Mutating a nanobody against a Caulobacter DUF3297 family protein

The target is a DUF3297 family protein from an unclassified Caulobacter: MSDTPPDRLSVDPKSPFHDEAVLARGVGVRFKGEEKTNVEEYCVSEGWVRLAVGKKVDRNGNALTVKLQGPVEPYFEDIQQA

The starting nanobody, numbered sequentially along its chain, is: QVQLQESGGGLVQAGGSLRLSCAASGGALSLYNMGWFRQAPGKEREFVAASGRSGRRTYYADSVRGRFTISRDNAKNTVYLEMNSLKPEDTAVYYCAATRDLSTRPTSEDDYYFWGQGTQVTVSS

Computed backbone of the complex, before any changes:
């Protein structure tokens, strides 16, 4: 079983990158070395995160996001981090 | 868009027990981390407990650890807070909350998008 989350992950159940089993383990994201808690989607290989802006969501439950470029390090909650 | 409604609050004597329920509609709770927060008059709202999407990961404020238990029943689309050994200091409005965002420790109110209206718990001495 992998100790690292997938390259790309989305919280949107309509996304092809949604993975309920991965999300159930608890996934954290460090972006540019800092912990982020408003991440709606990330991609490690392309180097970006989509961060929620504000607290409002649309009818599908999707927050308005901004896409930021930079190093992305996802991790599972149950795996110790260096 | 998920909507949350708390119930089960009331007046209870110190040392007593109470079970709060939070029923969800408009969305499946299996997609959400769920939390309980409370606010006493004149104080900041504070974290009480949280449950990860599957229910396998739970988190508690130190002040309630060992006395309160969060649980969920995704089939009934409901999350619970079982409160035992209640103290007057537990008197507050209790709020249920939900978020879909990636977070390993959803213990800050800033992590949560959806909130119930609250249910009053009053613990008499």
């Amino acid at each position: 079983m992998s100790d690292t989350p997938p390259d790309r992950l989305s919280v949107d159940p309509k996304s092809p990158f949604h993975d309920e089993a991965v999300l159930a383990r608890g996934v954290g994201v460090r972006f540019k070395g800092e912990e982020k808690t408003n991440v709606e989607e990330y991609c490690v290989s392309e180097g970006w995160v989509r961060l929620a802006v504000g607290k409002k969501v649309d009818r599908n439950g999707n927050a308005l996001t901004v896409k930021l470029q930079g190093p992305v390090e996802p991790y599972f909650e149950d795996i110790q981090q260096a | 868009q998920v909507q949350l409604q708390e119930s089960g609050g009331g007046l209870v004597q110190a040392g007593g027990s109470l079970r709060l329920s939070c029923a969800a509609s408009g969305g499946a709770l299996s997609l959400y981390n769920m939390g309980w927060f409370r606010q006493a008059p004149g104080k900041e709202r504070e974290f009480v407990a949280a449950s990860g999407r599957s229910g396998r990961r739970t988190y508690y404020a130190d002040s309630v650890r060992g006395r309160f238990t969060i649980s969920r029943d995704n089939a009934k689309n409901t999350v619970y807070l079982e409160m035992n050994s209640l103290k007057p200091e537990d008197t507050a409005v209790y709020y249920c909350a939900a978020t879909r965002d990636l977070s390993t420790r959803p213990t800050s109110e800033d992590d949560y998008y959806f909130w119930g209206q609250g249910t009053q718990v009053t613990v008499s001495s």

All structures and binding outcomes here are computed predictions, with no affinity measurements behind them.

The first variant, R57A in the binder's CDR2, is predicted to boost binding. Arginine lies against target E77; alanine keeps that contact and adds a hydrogen bond through its backbone. The smaller side chain may let the loop settle differently. This variant becomes the parent sequence.

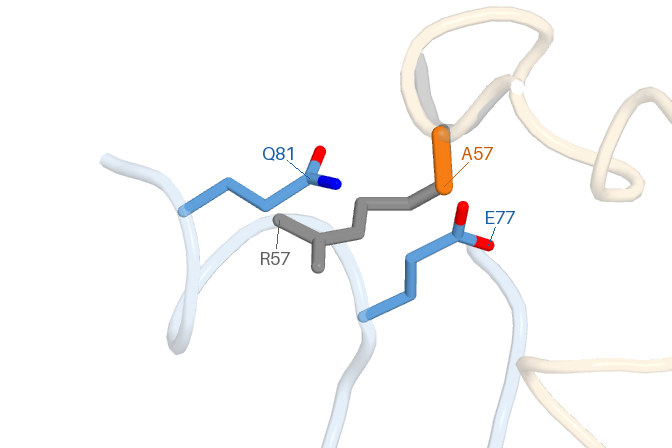
R57A near target E77 and Q81, with the old binder laid onto the new pose, the old side chain gray, the new one orange and target residues blue. Here and below, any dashes link polar atoms that lie close in one sampled model; a bond that most other predictions lack is treated as absent in the text.

L102G, in CDR3, is predicted to diminish binding sharply. Leucine nestles among target L9, V11, V29, V39 and Y42, and its backbone hydrogen-bonds to that of V39. With glycine, no reliable binding arrangement emerges, probably because this hydrophobic pocket is left empty and the loop is more flexible. The parent sequence stays.

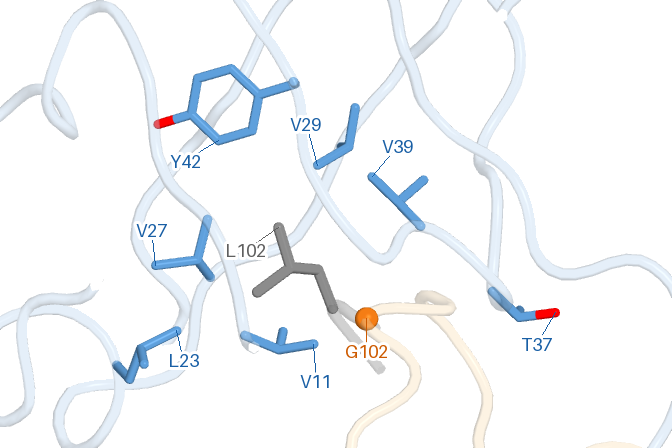
L102G laid onto the earlier pose, among target residues including V11, V29, V39 and Y42.

For G52A/R56H/L102R, the prediction is greatly diminished binding. Binder G52 only grazes target E77, and binder R56 grazes E77 and D78, whereas L102 fills the pocket. The variant cannot be placed with confidence and is dropped. Burying a charge among hydrophobic side chains is the likeliest cause, although the two CDR2 mutations are not tested separately.

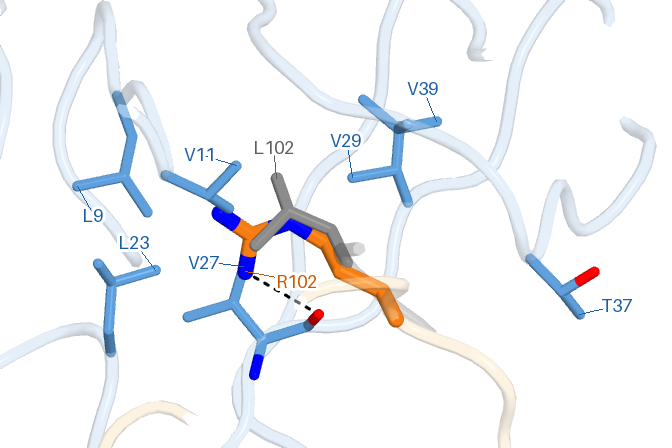
L102R with target residues including L9, V11, V29 and V39.

D101R/S103T/Y113S, all in CDR3, is predicted to boost binding. Binder D101 sits uncomfortably near the like charge of target E40. Arginine forms a salt bridge there instead, keeps the contact with target N38 and hydrogen-bonds to the backbone of target G54. Binder T103 preserves serine's backbone bond to target V27 and its contact with T37. At binder position 113, serine retains target V57 but gives up tyrosine's contacts with A52, K55 and A63. The charge reversal is an appealing explanation, but no variant isolates it. All three mutations enter the parent sequence.

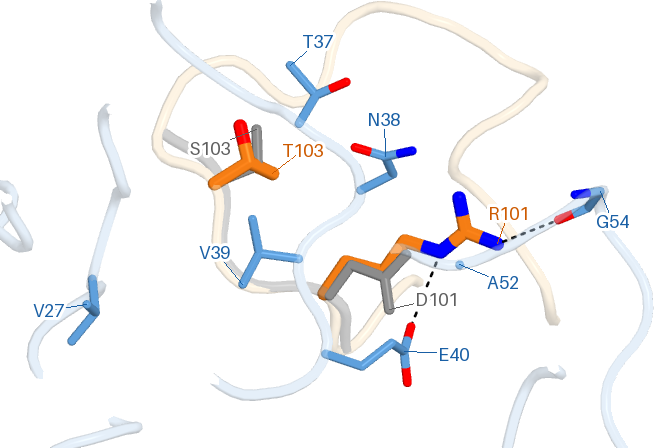
D101R and S103T with target residues including V27, T37, N38, E40 and G54.

Binding is predicted to diminish with S113D, which is not kept. Serine rests against target V57, while aspartate loses that contact and brings a negative charge near target E40. Binder F114 also loses target V57, and binder R100 no longer packs against target G61. Repulsion plausibly unsettles this part of the loop.

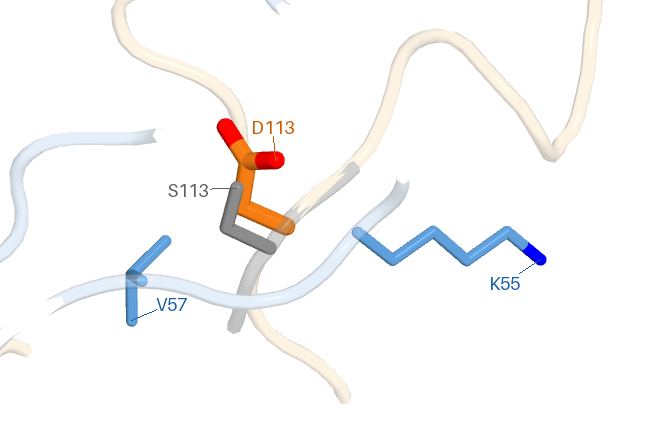
S113D beside target K55 and V57.

R100K leaves predicted binding about the same. Arginine hydrogen-bonds to target N62 and to the backbones of V11 and G61, and packs against the latter two. Lysine keeps only the packing on V11, and binder D111 loses its packing on target T37. The contacts do not explain why this costs so little; perhaps a long, positive side chain is enough. The parent sequence retains arginine.

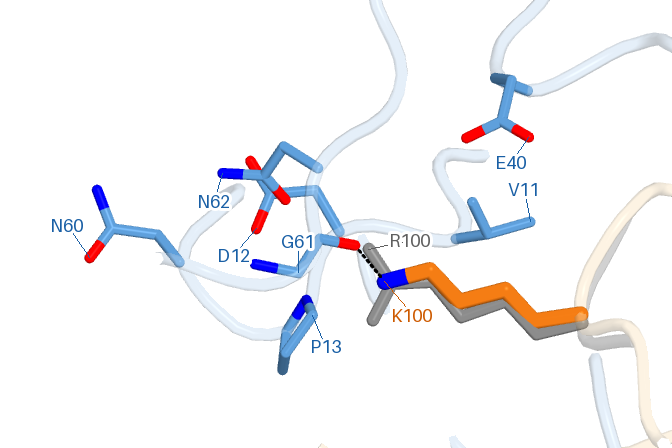
R100K with target residues including V11, G61 and N62.

A steep fall in binding is predicted for T104E/E109T/S113Y. Binder T104 hydrogen-bonds to target Y75 and packs against Y75 and E77; glutamate loses Y75 and lies against G26 and the similarly charged E77. Threonine at binder position 109 forfeits a salt bridge with target K55. The restored Y113 gains a hydrogen bond to target E40 and packs more widely, while binder A57 loses target E77. The losses may outweigh tyrosine's gains, but their shares cannot be separated, and the variant is set aside.

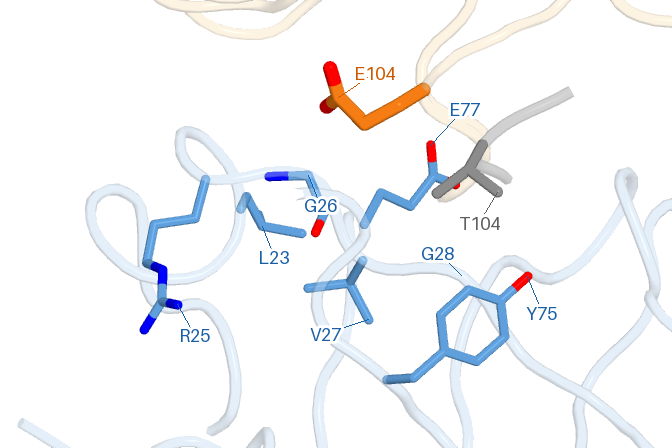
T104E with target residues including G26, Y75 and E77.

R100D/T104D/S113A is also predicted to diminish binding severely. Binder D100 still touches target V11 but makes none of arginine's hydrogen bonds. Binder D104 keeps threonine's contacts with target Y75 and E77, yet puts a negative charge near E35. Binder A113 and F114 both lose target V57. Adding two carboxylates against an acid-rich surface is a plausible liability, though no single mutation can be blamed. None is carried forward.

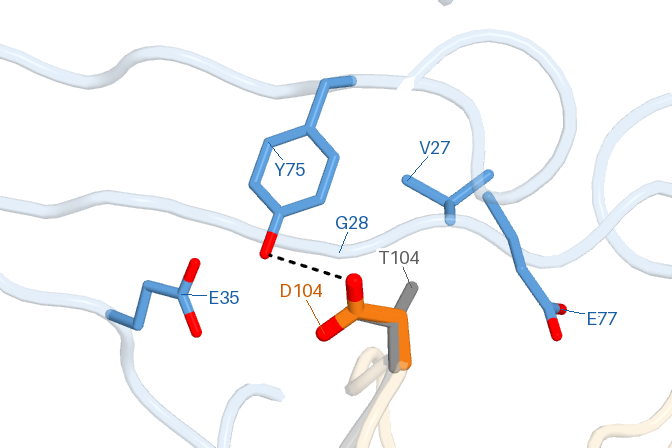
T104D with target residues including E35, Y75 and E77.

With L102Q, predicted binding is greatly diminished. The well-defined fit of leucine gives way to an uncertain placement of the binder. Glutamine is similar in size, so filling space seems insufficient: its polar amide would probably find few partners in the hydrophobic pocket. Leucine stays.

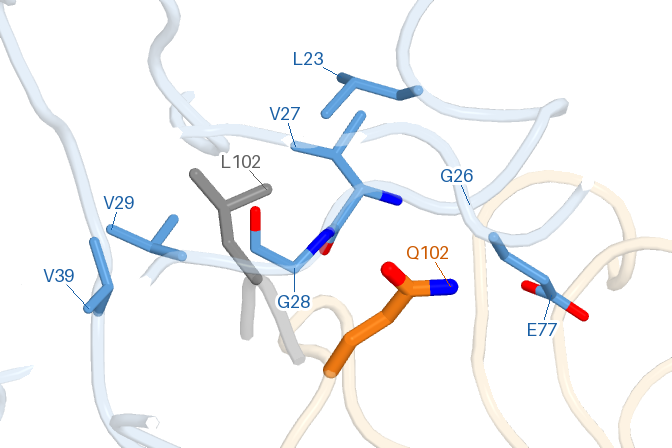
L102Q laid onto the earlier pose, near target residues including V27, V29 and V39.

D110S, in CDR3, makes little difference to predicted binding. Aspartate forms a salt bridge with target K55, which serine merely brushes. The bridge may be dispensable because binder E109 also pairs with that lysine. The parent sequence is unchanged.

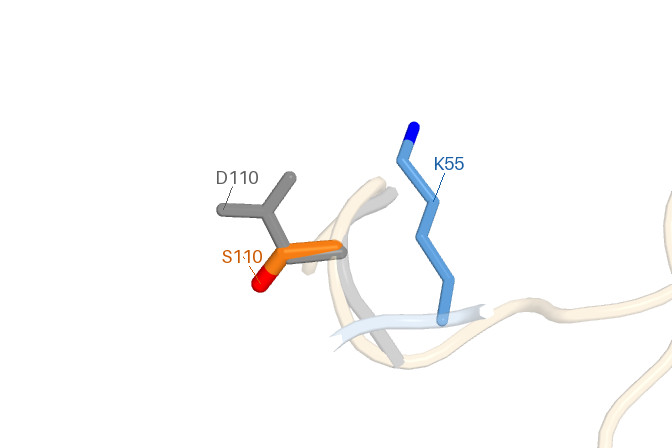
D110S beside target K55.

The variant R53L/R100N/D110N is predicted to diminish binding markedly. In CDR2, leucine keeps target A24 but loses arginine's contact with G26 and its hydrogen bond to the L23 backbone. Binder N100 retains only packing on target V11, and binder N110 loses the bridge to target K55. Since serine is tolerated at 110, suspicion falls on the two lost arginines, without settling which matters more. The variant is discarded.

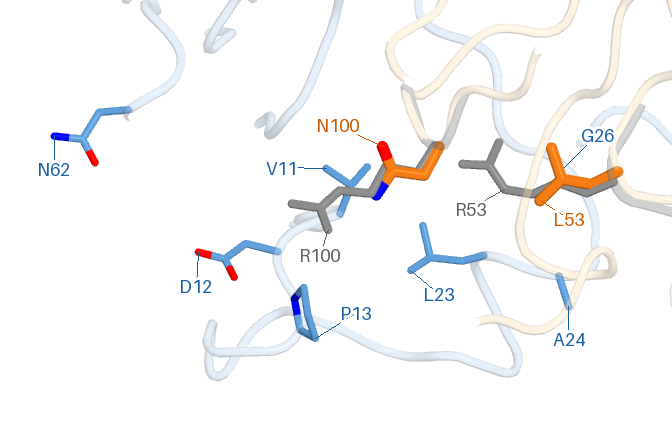
R100N and R53L with target residues including V11, L23, A24, G26 and N62.

A57R, which restores the starting residue, is predicted to boost binding. Alanine bonds to target E77 through its own backbone, whereas arginine now reaches the E77 backbone with its side chain, and both pack against that residue. Binder S54 gains a backbone hydrogen bond to target E77, and binder R56 gains contact with target D78. The opposite mutation is favored in the starting design, so the preference here seems to depend on the rest of the binder, whose CDR3 has since changed. This variant becomes the parent sequence.

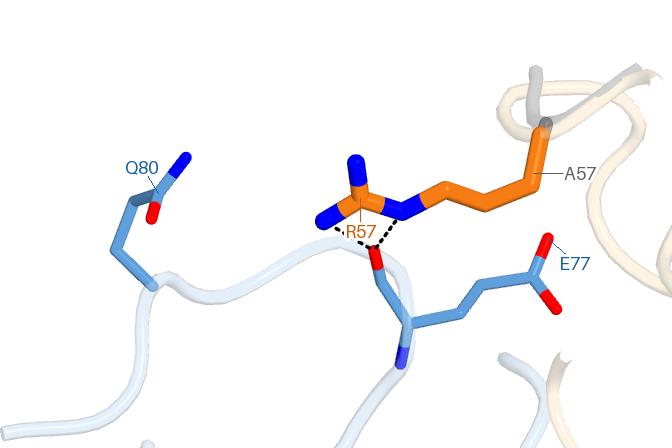
A57R near target E77 and Q80.

D111E, in CDR3, brings a large predicted drop in binding. Both acids hydrogen-bond to and pack against target T37, so the local contacts do not explain it. Elsewhere, binder D110 loses its bridge to target K55, binder R45 approaches that lysine's like charge, and binder S54 loses its backbone bond to target E77. The extra methylene may shift the whole binder. Aspartate is retained.

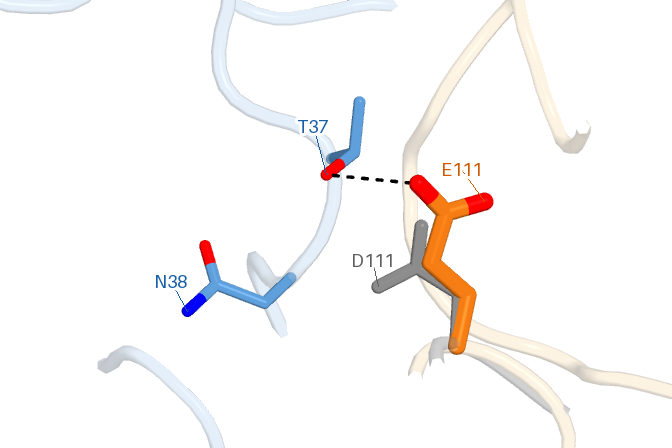
D111E beside target T37 and N38.

S54L, in CDR2, is predicted to diminish binding. Serine bonds to target E77 through both backbone and side chain; leucine leaves E77 and lies against target E20 and A24. Neighboring contacts rearrange, and binder Q1 loses its hydrogen bonds to the backbones of target D58 and R59. The bulkier residue probably displaces the loop, and it is not adopted.

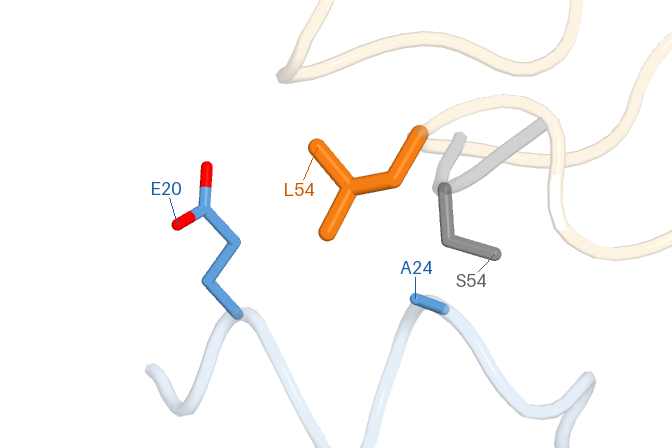
S54L near target E20 and A24, with the old binder laid onto the new pose.

For L102I/T103K/Y112W, all in CDR3, binding is predicted to diminish strongly. Isoleucine stays in the pocket and keeps the backbone bond to target V39, but trades V29 for V27 and E40. Binder K103 gains a salt bridge with target E77 while losing threonine's backbone bond to V27. Binder W112 just grazes target K55, where tyrosine has no lasting target contact. Altered pocket fit or the missing backbone bond could be responsible, and the new salt bridge does not rescue the combination. The parent sequence stands.

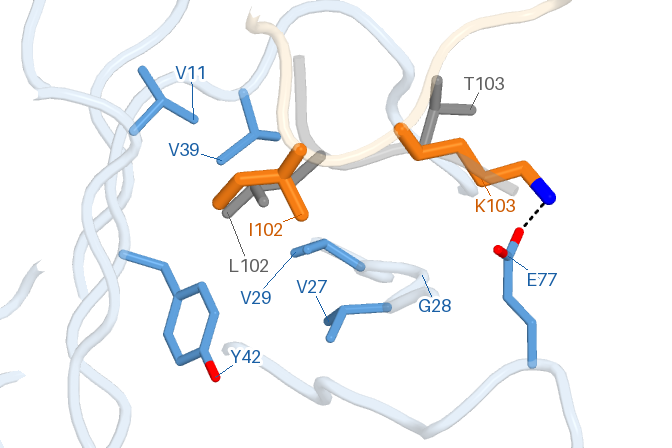
L102I and T103K with target residues including V27, V29, V39, Y42 and E77.

Predicted binding is essentially unchanged by S54A. Alanine lacks serine's side-chain bond to target E77 but keeps the backbone bond and touches target R25, while binder G55 and R56 gain contacts with E77. Taken with the leucine result, this suggests that small size matters more here than the hydroxyl. Serine remains.

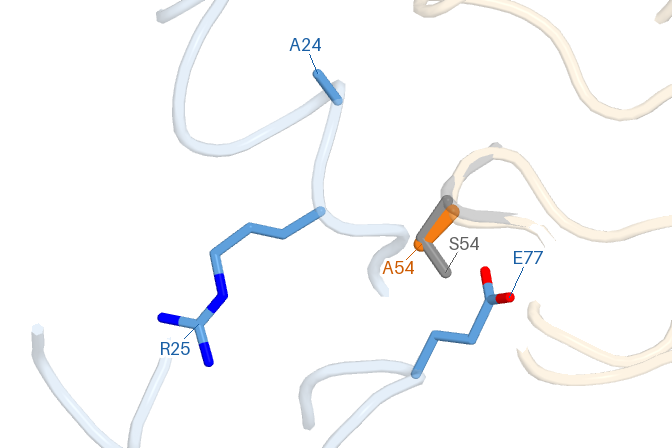
S54A with target A24, R25 and E77.

L102Y is predicted to diminish binding drastically and is rejected. Where leucine fits among the target's hydrophobic side chains, tyrosine yields no dependable model of the complex. Its rigid ring and polar hydroxyl are probably too much for the pocket.

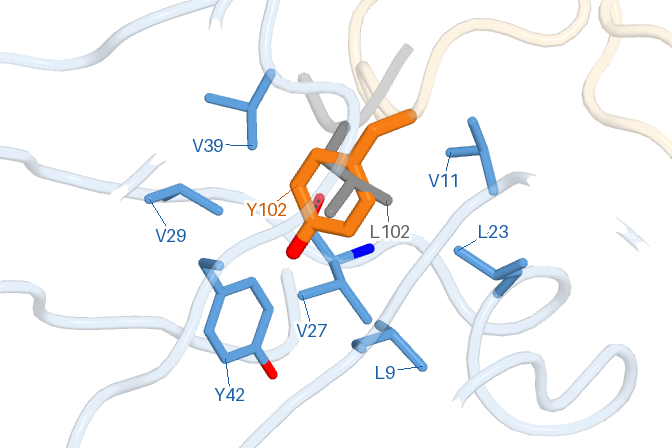
L102Y with target residues including L9, V11, V29, V39 and Y42.

The best design overall carries D101R/S103T/Y113S, with position 57 back at arginine. It is predicted to bind far better than the starting nanobody, and its interface is modelled with confidence.

Its sequence is: QVQLQESGGGLVQAGGSLRLSCAASGGALSLYNMGWFRQAPGKEREFVAASGRSGRRTYYADSVRGRFTISRDNAKNTVYLEMNSLKPEDTAVYYCAATRRLTTRPTSEDDYSFWGQGTQVTVSS

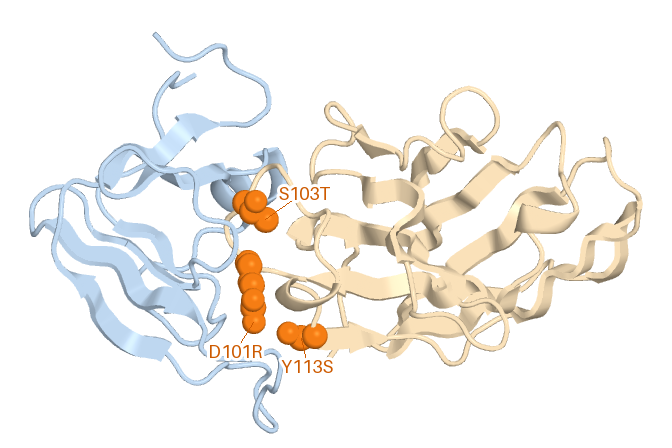
The final complex, with the target pale blue, the binder pale orange and side chains that differ from the start as orange spheres.

The predictions favor a binder anchored by CDR3, with leucine at 102 in the target pocket of L9, V11, V29, V39 and Y42, and backbone hydrogen bonds from binder positions 102 and 103 to target V39 and V27. Around that anchor, they favor arginine or lysine at binder position 100 and aspartate at 111 against target T37. Binder R101 facing target E40, T103, T104 on target Y75 and S113 beside target V57 also belong to the favored design, though their evidence comes mostly from combined mutations. In CDR2, a small residue at 54 and, with this CDR3, arginine at 57 suit target E77, while the charge of binder D110 appears optional. The predictions argue against glycine, polar, charged or aromatic residues at binder position 102, extra bulk at 54, a longer acid at 111, and new negative charges near the target's E35, E40 and E77.